Scientist: The target is bacterial NADH-quinone oxidoreductase subunit NuoE.

Its sequence is: MRWADSITKEEWEKIDQVIARYKGRHGVLIPVLKEVQDICGYLPQKVQHRIAEGLNLSSSQVYGVVSFYAFFTLVPRGKYVIRVCLGTACYVRGSKQILDNLQRELDVEVGGITKDRKFSLEAVRCLGACGLAPVMVIGHDTHGMLDPGKAIEIVRSYP

The starting minibinder is: GPEEEYYKKEEKAKRAIIEIMLKERKAKSKEEMLEILRKNEDVKNFLSDEEIKLYAAVIFLIITDDEEYKSFLEVFKPHIEYYLKNQ

Backbone model:
Amino acid sequence: MRWADSITKEEWEKIDQVIARYKGRHGVLIPVLKEVQDICGYLPQKVQHRIAEGLNLSSSQVYGVVSFYAFFTLVPRGKYVIRVCLGTACYVRGSKQILDNLQRELDVEVGGITKDRKFSLEAVRCLGACGLAPVMVIGHDTHGMLDPGKAIEIVRSYP
Amino acid sequence: GPEEEYYKKEEKAKRAIIEIMLKERKAKSKEEMLEILRKNEDVKNFLSDEEIKLYAAVIFLIITDDEEYKSFLEVFKPHIEYYLKNQ
Repeated sequence: MRWADSITKEEWEKIDQVIARYKGRHGVLIPVLKEVQDICGYLPQKVQHRIAEGLNLSSSQVYGVVSFYAFFTLVPRGKYVIRVCLGTACYVRGSKQILDNLQRELDVEVGGITKDRKFSLEAVRCLGACGLAPVMVIGHDTHGMLDPGKAIEIVRSYP
Repeated sequence: GPEEEYYKKEEKAKRAIIEIMLKERKAKSKEEMLEILRKNEDVKNFLSDEEIKLYAAVIFLIITDDEEYKSFLEVFKPHIEYYLKNQ
């Protein structure tokens, strides 16, 4: 199991195959993005750049379509996305209990959205901050050294 | 509260954009689509002008290419149905 949630060589090969299959055709951005997201689960900047380069499109055009796709396909999407790390270091240090407590306190399941649509809750394998385990990210804010009480306190501090 | 207000504005903006994409396939330029979005109060109330500029370009690309439009309708079908039928 990998520590970092990064795109594997096997995933890059599949992504490149998708790009090659669509290269030179019109009207392909939405289908390409859909297939690539199915391969690796998300569309980080490195993947967007690879798609732009392979399809001979500007990075800003691809970003625009990705932003548009995210605006709709994660609907309903919470104002803040909570990402709880379940990577090995975080799991050993109690991230499962943190996730369980968040689900209970916010009345939401992993992959779901709170009733007020303030939070989406996700579990991820690695957030790239294993030295701070247990870790969660809310939007762009990294929160480490967590326990279940501290985690819910932090979540509830968001406007 | 502020969370409910954000959600209401978001819902209205998404509904407005879907309606525009379904009804405004005759837009002749990215600039025309930009003006359509800028004039829409629900879009204006949720998206910044920079986001509106970005989305105008994306929407124009999708609605003027039959294959992108088919893909949009297929991929976004549950979302389109949700936003058009939600009261």

Colleague: Every structure and outcome here is predicted, and none comes from measurement.

Scientist: With the starting design as the reference, what does K14->Q in binder helix 1 do?

Colleague: It is predicted to be neutral, so the reference stays. Like lysine, glutamine lies against target F71 and F72 and hydrogen-bonds to the F71 backbone. That suggests the positive charge is dispensable for this contact.

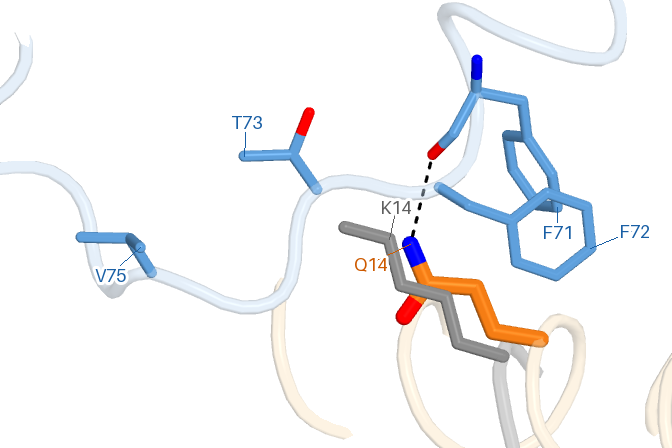
K14->Q with target F71, F72, T73 and V75, showing the old side chain in gray, the new in orange and target residues in blue. Throughout, dashed lines are the polar contacts of just the one model drawn; the text goes by what most predictions agree on, which may be fewer bonds.

Scientist: And H79->F, in helix 5?

Colleague: Predicted affinity holds about level, and histidine is kept. Phenylalanine gives up hydrogen bonds to the backbone of target F72 and T73, but still touches both residues and adds L74. Extra nonpolar contact may offset the lost bonds.

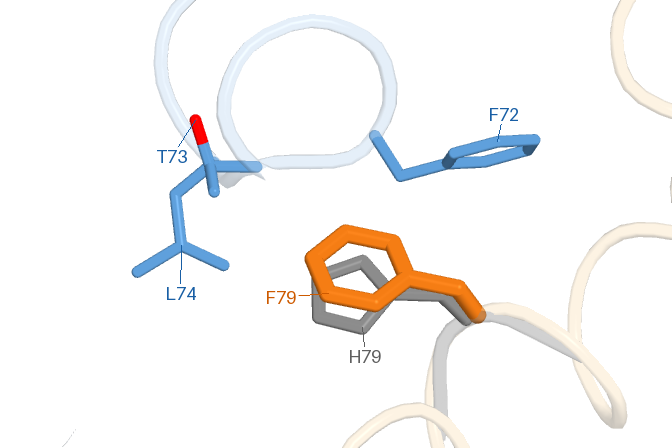
H79->F beside target F72, T73 and L74.

Scientist: The next round combines E3->F and K14->N in helix 1 with V58->Q in helix 4. What happens?

Colleague: The set is predicted to be strongly deleterious and is dropped. No reliable placement on the target emerges, so the new contacts are unknown. In the reference, E3 only grazes target D116, whereas V58 sits against target G64, V65 and F68. A polar amide may suit that greasy patch poorly, and asparagine may be too short to replace K14's hydrogen bond.

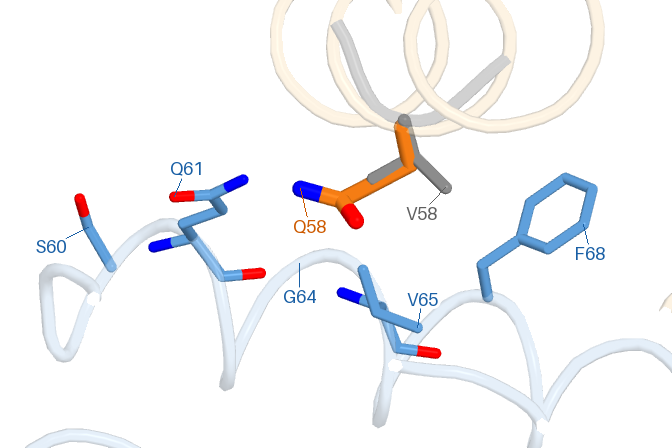
V58->Q with target G64, V65 and F68.

Scientist: What about Y55->I and L61->V in helix 4, with F72->L in helix 5?

Colleague: Predicted affinity falls, and the reference stands. Binder Y55 originally covers target S67, F68 and F71, L61 meets target Q61, and binder F72 meets target F68. All three replacements are smaller and could leave gaps, though the variant's binding geometry is too uncertain to tell.

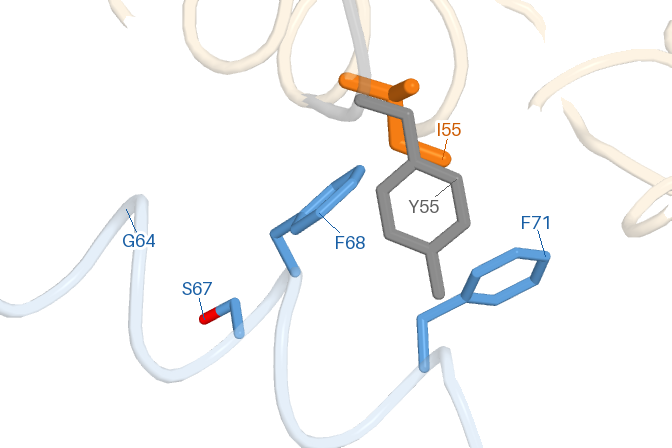
Y55->I near target G64, S67, F68 and F71.

Scientist: How do K14->R, Y55->V and, in helix 5, S71->W fare?

Colleague: Together they are predicted to be damaging, and none is kept. The modelled complex is unreliable. Valine may cover less than the ring at 55, while tryptophan adds bulk where serine meets target I30 and P31, but neither effect can be separated from the arginine's.

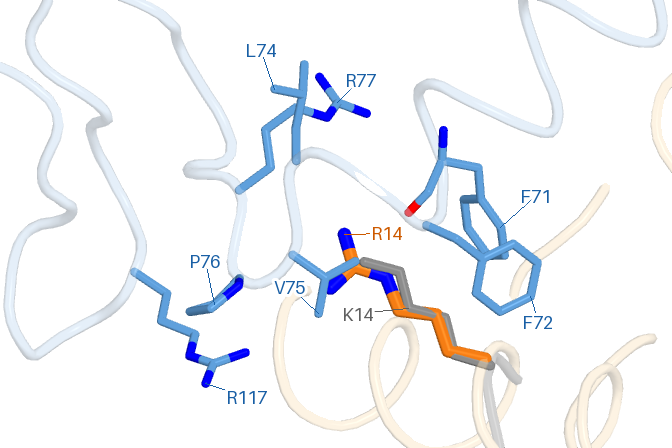
K14->R with target residues including F71, F72 and R117.

Scientist: Suppose V58->L comes with S71->T and Y83->F, the latter two in helix 5?

Colleague: That is predicted to be deleterious, so it is set aside. Binder Y83 only brushes target V75 and P76, while V58 and S71 sit directly against the target. Even modest enlargement might crowd those two sites, but there is no trustworthy arrangement of the variant to check.

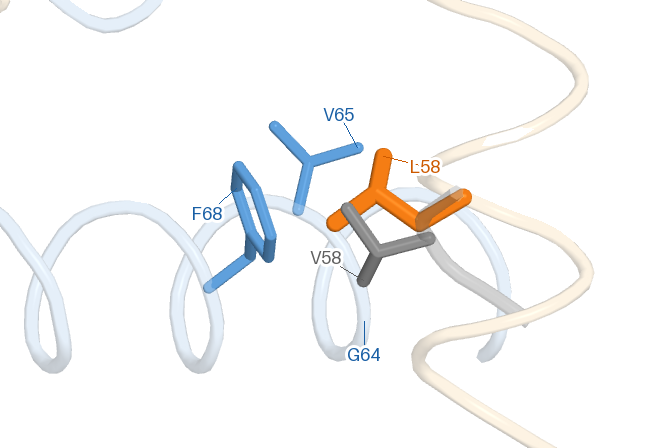
V58->L beside target G64, V65 and F68.

Scientist: What of V58->M, with F76->L and Y82->W in helix 5?

Colleague: This round lowers predicted affinity and leaves the reference unchanged. Binder F76 lies against target Y69, F72 and T73, an aromatic patch that leucine may fill less well, whereas Y82 has no consistent partner. Methionine could also fit poorly at 58. How this variant docks is unresolved.

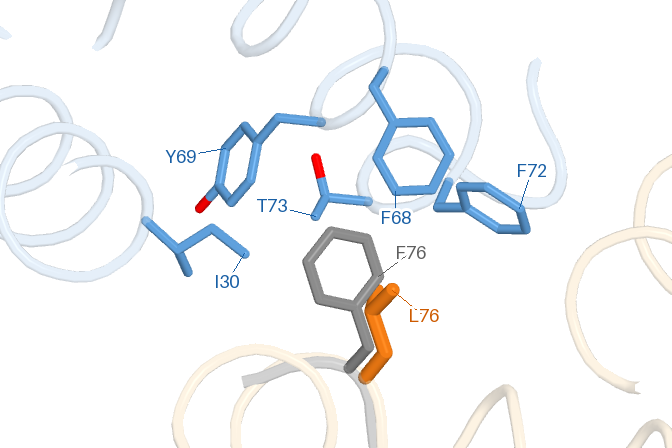
F76->L among target I30, F68, Y69, F72 and T73.

Scientist: And K14->F, together with E68->Y and F76->E in helix 5?

Colleague: The combination is predicted to be damaging and is discarded. It has no dependable bound structure. Phenylalanine cannot make K14's side-chain hydrogen bond, tyrosine replaces a glutamate that bonds to the backbone of target V28, L29 and I30, and position 76 acquires a charge at an aromatic patch. Any of these could contribute.

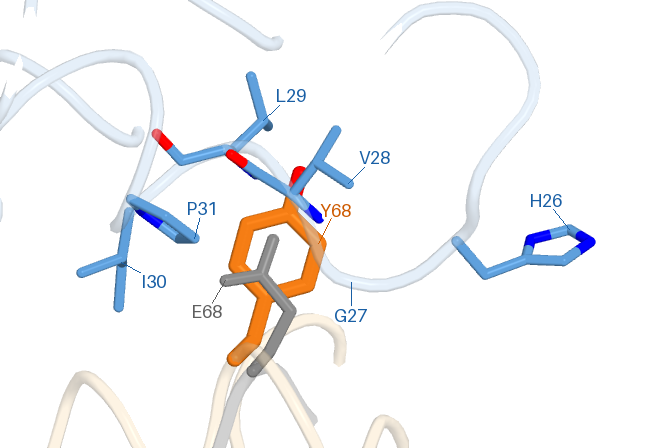
E68->Y alongside target H26 through P31.

Scientist: What follows from K26->D in a loop, plus Y55->F and T64->S in helix 4?

Colleague: Predicted affinity rises sharply, and this becomes the reference. F55 retains tyrosine's contacts with target S67, F68 and F71 but loses the hydrogen bond to the S67 backbone. Binder Y7 also loses contact with target R117. Positions 26 and 64 have no persistent target partner before or after. The ring appears sufficient without its hydroxyl, but the contacts do not explain so large a gain, and no single substitution can take the credit.

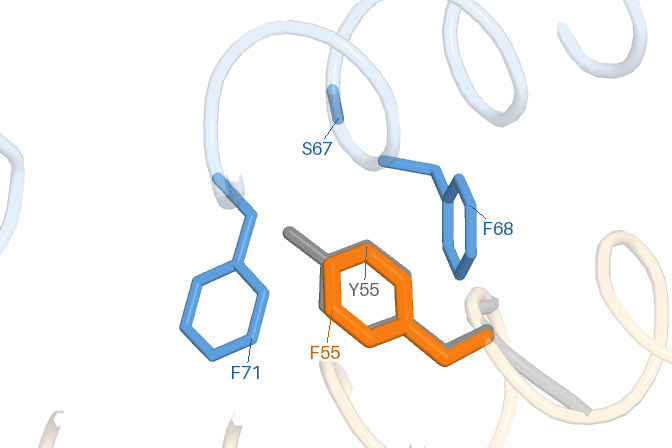
Y55->F against target S67, F68 and F71.

Scientist: From there, what do E3->M and Y6->W in helix 1 do with F76->I?

Colleague: They are predicted to be severely damaging and are not adopted. In this reference, binder F76 touches target F68, Y69, F72 and L74; isoleucine reaches only F72. Binder D65 also loses its bond to the target G27 backbone. Positions 3 and 6, previously without stable contacts, now meet target V137 and graze R83, respectively. Those additions plausibly cannot make up for the missing ring.

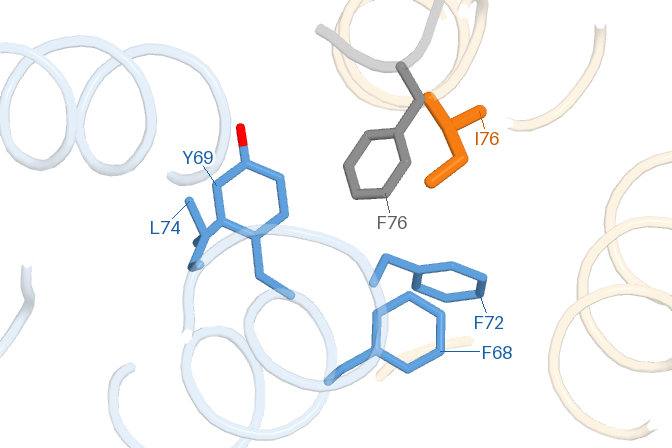
F76->I with target F68, Y69, F72 and L74.

Scientist: How does I18->V in helix 1 do alone?

Colleague: It is predicted to be beneficial and is carried forward. Valine, one carbon smaller, touches target F72 as isoleucine does, and binder Y83 now reaches that ring too. The trim may let neighbouring side chains settle differently around it.

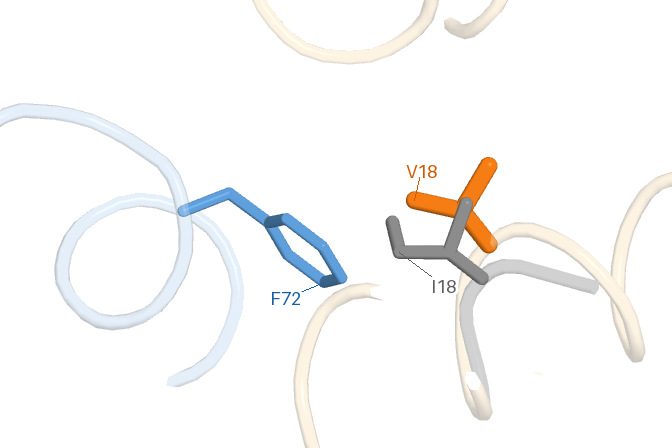
I18->V next to target F72.

Scientist: Then G1->T at the amino terminus, E3->S and E68->G?

Colleague: Predicted affinity falls steeply, so the reference holds. E68 lies against target G27, L29 and I30 and bonds to the backbone of V28 through I30, whereas glycine scarcely reaches G27. Binder I17 and Y83 also lose target F68 and F72, respectively. Position 3 trades target H140 for V137 and a hydrogen bond to T142, and position 1 remains unengaged. Emptying position 68 is a likely cause, though not an isolated one.

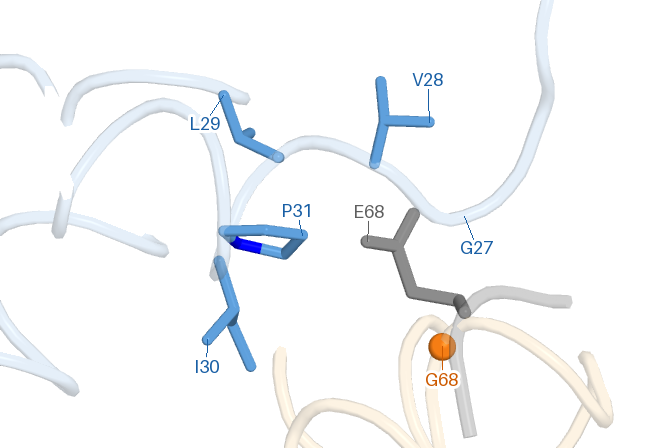
E68->G alongside target G27 through P31.

Scientist: What about Y7->L in helix 1, F55->Y and S71->W?

Colleague: These are predicted to be deleterious and are left behind. Position 7 only skims the target either way. Position 55 still meets target S67, F68 and F71, and 71 still meets I30 and P31, while binder I17 loses target F68. The restored hydroxyl does not regain its hydrogen bond, which might be costly if it is buried, but the contacts give no clear explanation.

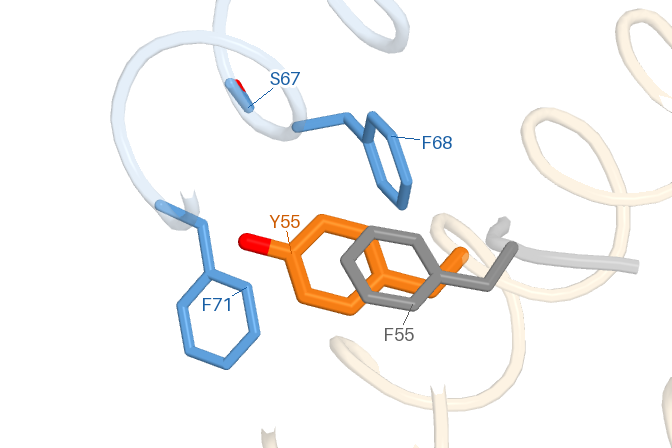
F55->Y against target S67, F68 and F71.

Scientist: How does the round with V18->I, E68->W and S71->G turn out?

Colleague: It is predicted to be advantageous, giving a new reference. Tryptophan gives up glutamate's backbone bonds and its contact with target I30, keeps G27 and L29, and reaches V65. Glycine largely withdraws from target I30 and P31, while binder V75 picks up P31. Position 18 still touches target F72. Elsewhere, binder D65 loses its bond to target G27, and binder F72 and Y83 lose target F68 and F72, respectively.

A broad ring may compensate for the lost hydrogen bonds, with glycine making room one helical turn away. That pairing is an inference, and the gain does not show that returning to isoleucine helps.

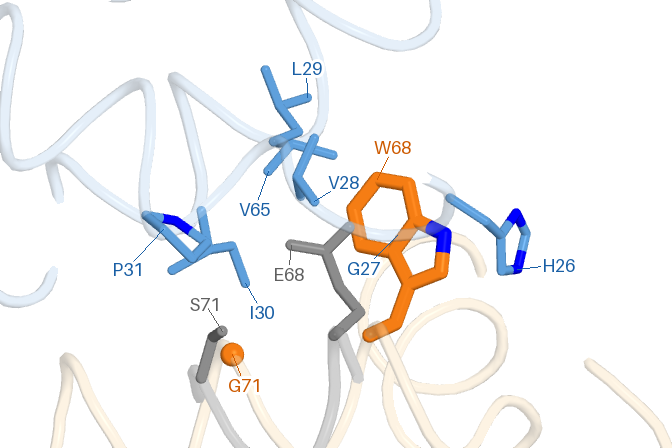
E68->W and S71->G with target H26 through P31 and V65.

Scientist: And K14->W, V58->I and W68->F?

Colleague: There is a large fall in predicted affinity, and none is retained. W14 adds target F68 to F71 and F72 but forfeits lysine's backbone bond. Position 68 shifts from target G27, L29 and V65 to L29 and I30, and I58 also loses V65. Binder I17, L54 and F76 lose target F72, G64 and F68, respectively, suggesting a widely disturbed fit.

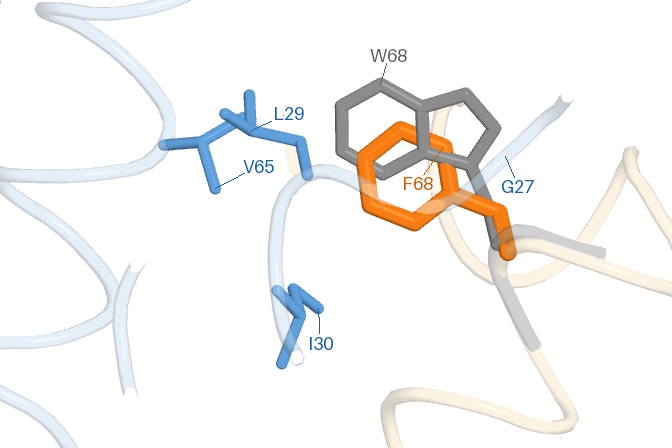
W68->F near target G27, L29, I30 and V65.

Scientist: What do L47->F in a loop, F55->H and G71->S give?

Colleague: They are predicted to be damaging, so the reference stays. Position 47 keeps target F71, and serine gains closer contact with target P31 and a bond to the G27 backbone. Histidine, however, holds only target F68, losing S67 and F71. Its smaller, more polar ring may cover that patch less well.

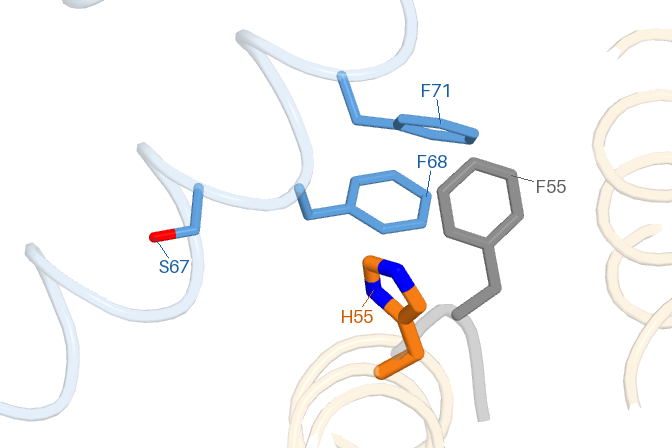
F55->H with target S67, F68 and F71.

Scientist: Which design is best overall?

Colleague: The one from the V18->I, E68->W and S71->G round, with far better predicted binding than the start. Its net substitutions are K26->D, Y55->F, T64->S, E68->W and S71->G.

Its sequence is: GPEEEYYKKEEKAKRAIIEIMLKERDAKSKEEMLEILRKNEDVKNFLSDEEIKLFAAVIFLIISDDEWYKGFLEVFKPHIEYYLKNQ

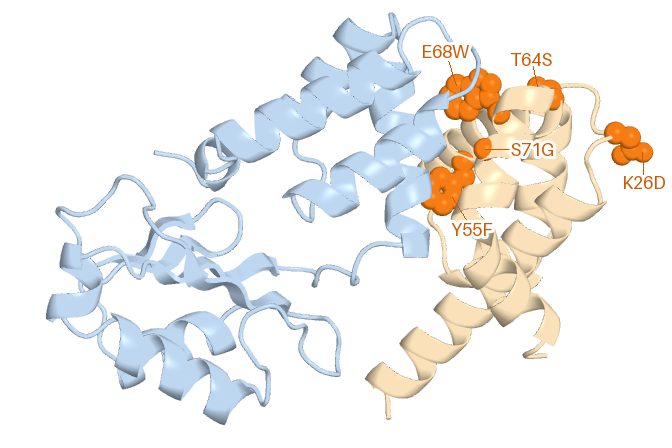
The whole final complex, with the target pale blue, the binder pale orange and side chains that differ from the start as orange spheres.

Scientist: So what does this target want from a binder?

Colleague: The predictions favor nonpolar coverage of target F68, F71 and F72, supplied by binder I17, M21, F46, L47, I59 and I62, with phenylalanines at 55 and 76. They favor valine at 58, against target G64 and V65, and valine at 18 wins its only isolated comparison. Binder K14 and H79 add backbone hydrogen bonds, though glutamine and phenylalanine, respectively, are tolerated.

By target G27 and L29, position 68 appears to need a substantial side chain: glutamate for backbone bonds or, in the best design, tryptophan alongside glycine at 71. The predictions discourage smaller or more polar residues at 55 and 76, larger ones at 58, and glycine at 68. Each of those warnings rests on combined substitutions, so the individual costs remain uncertain.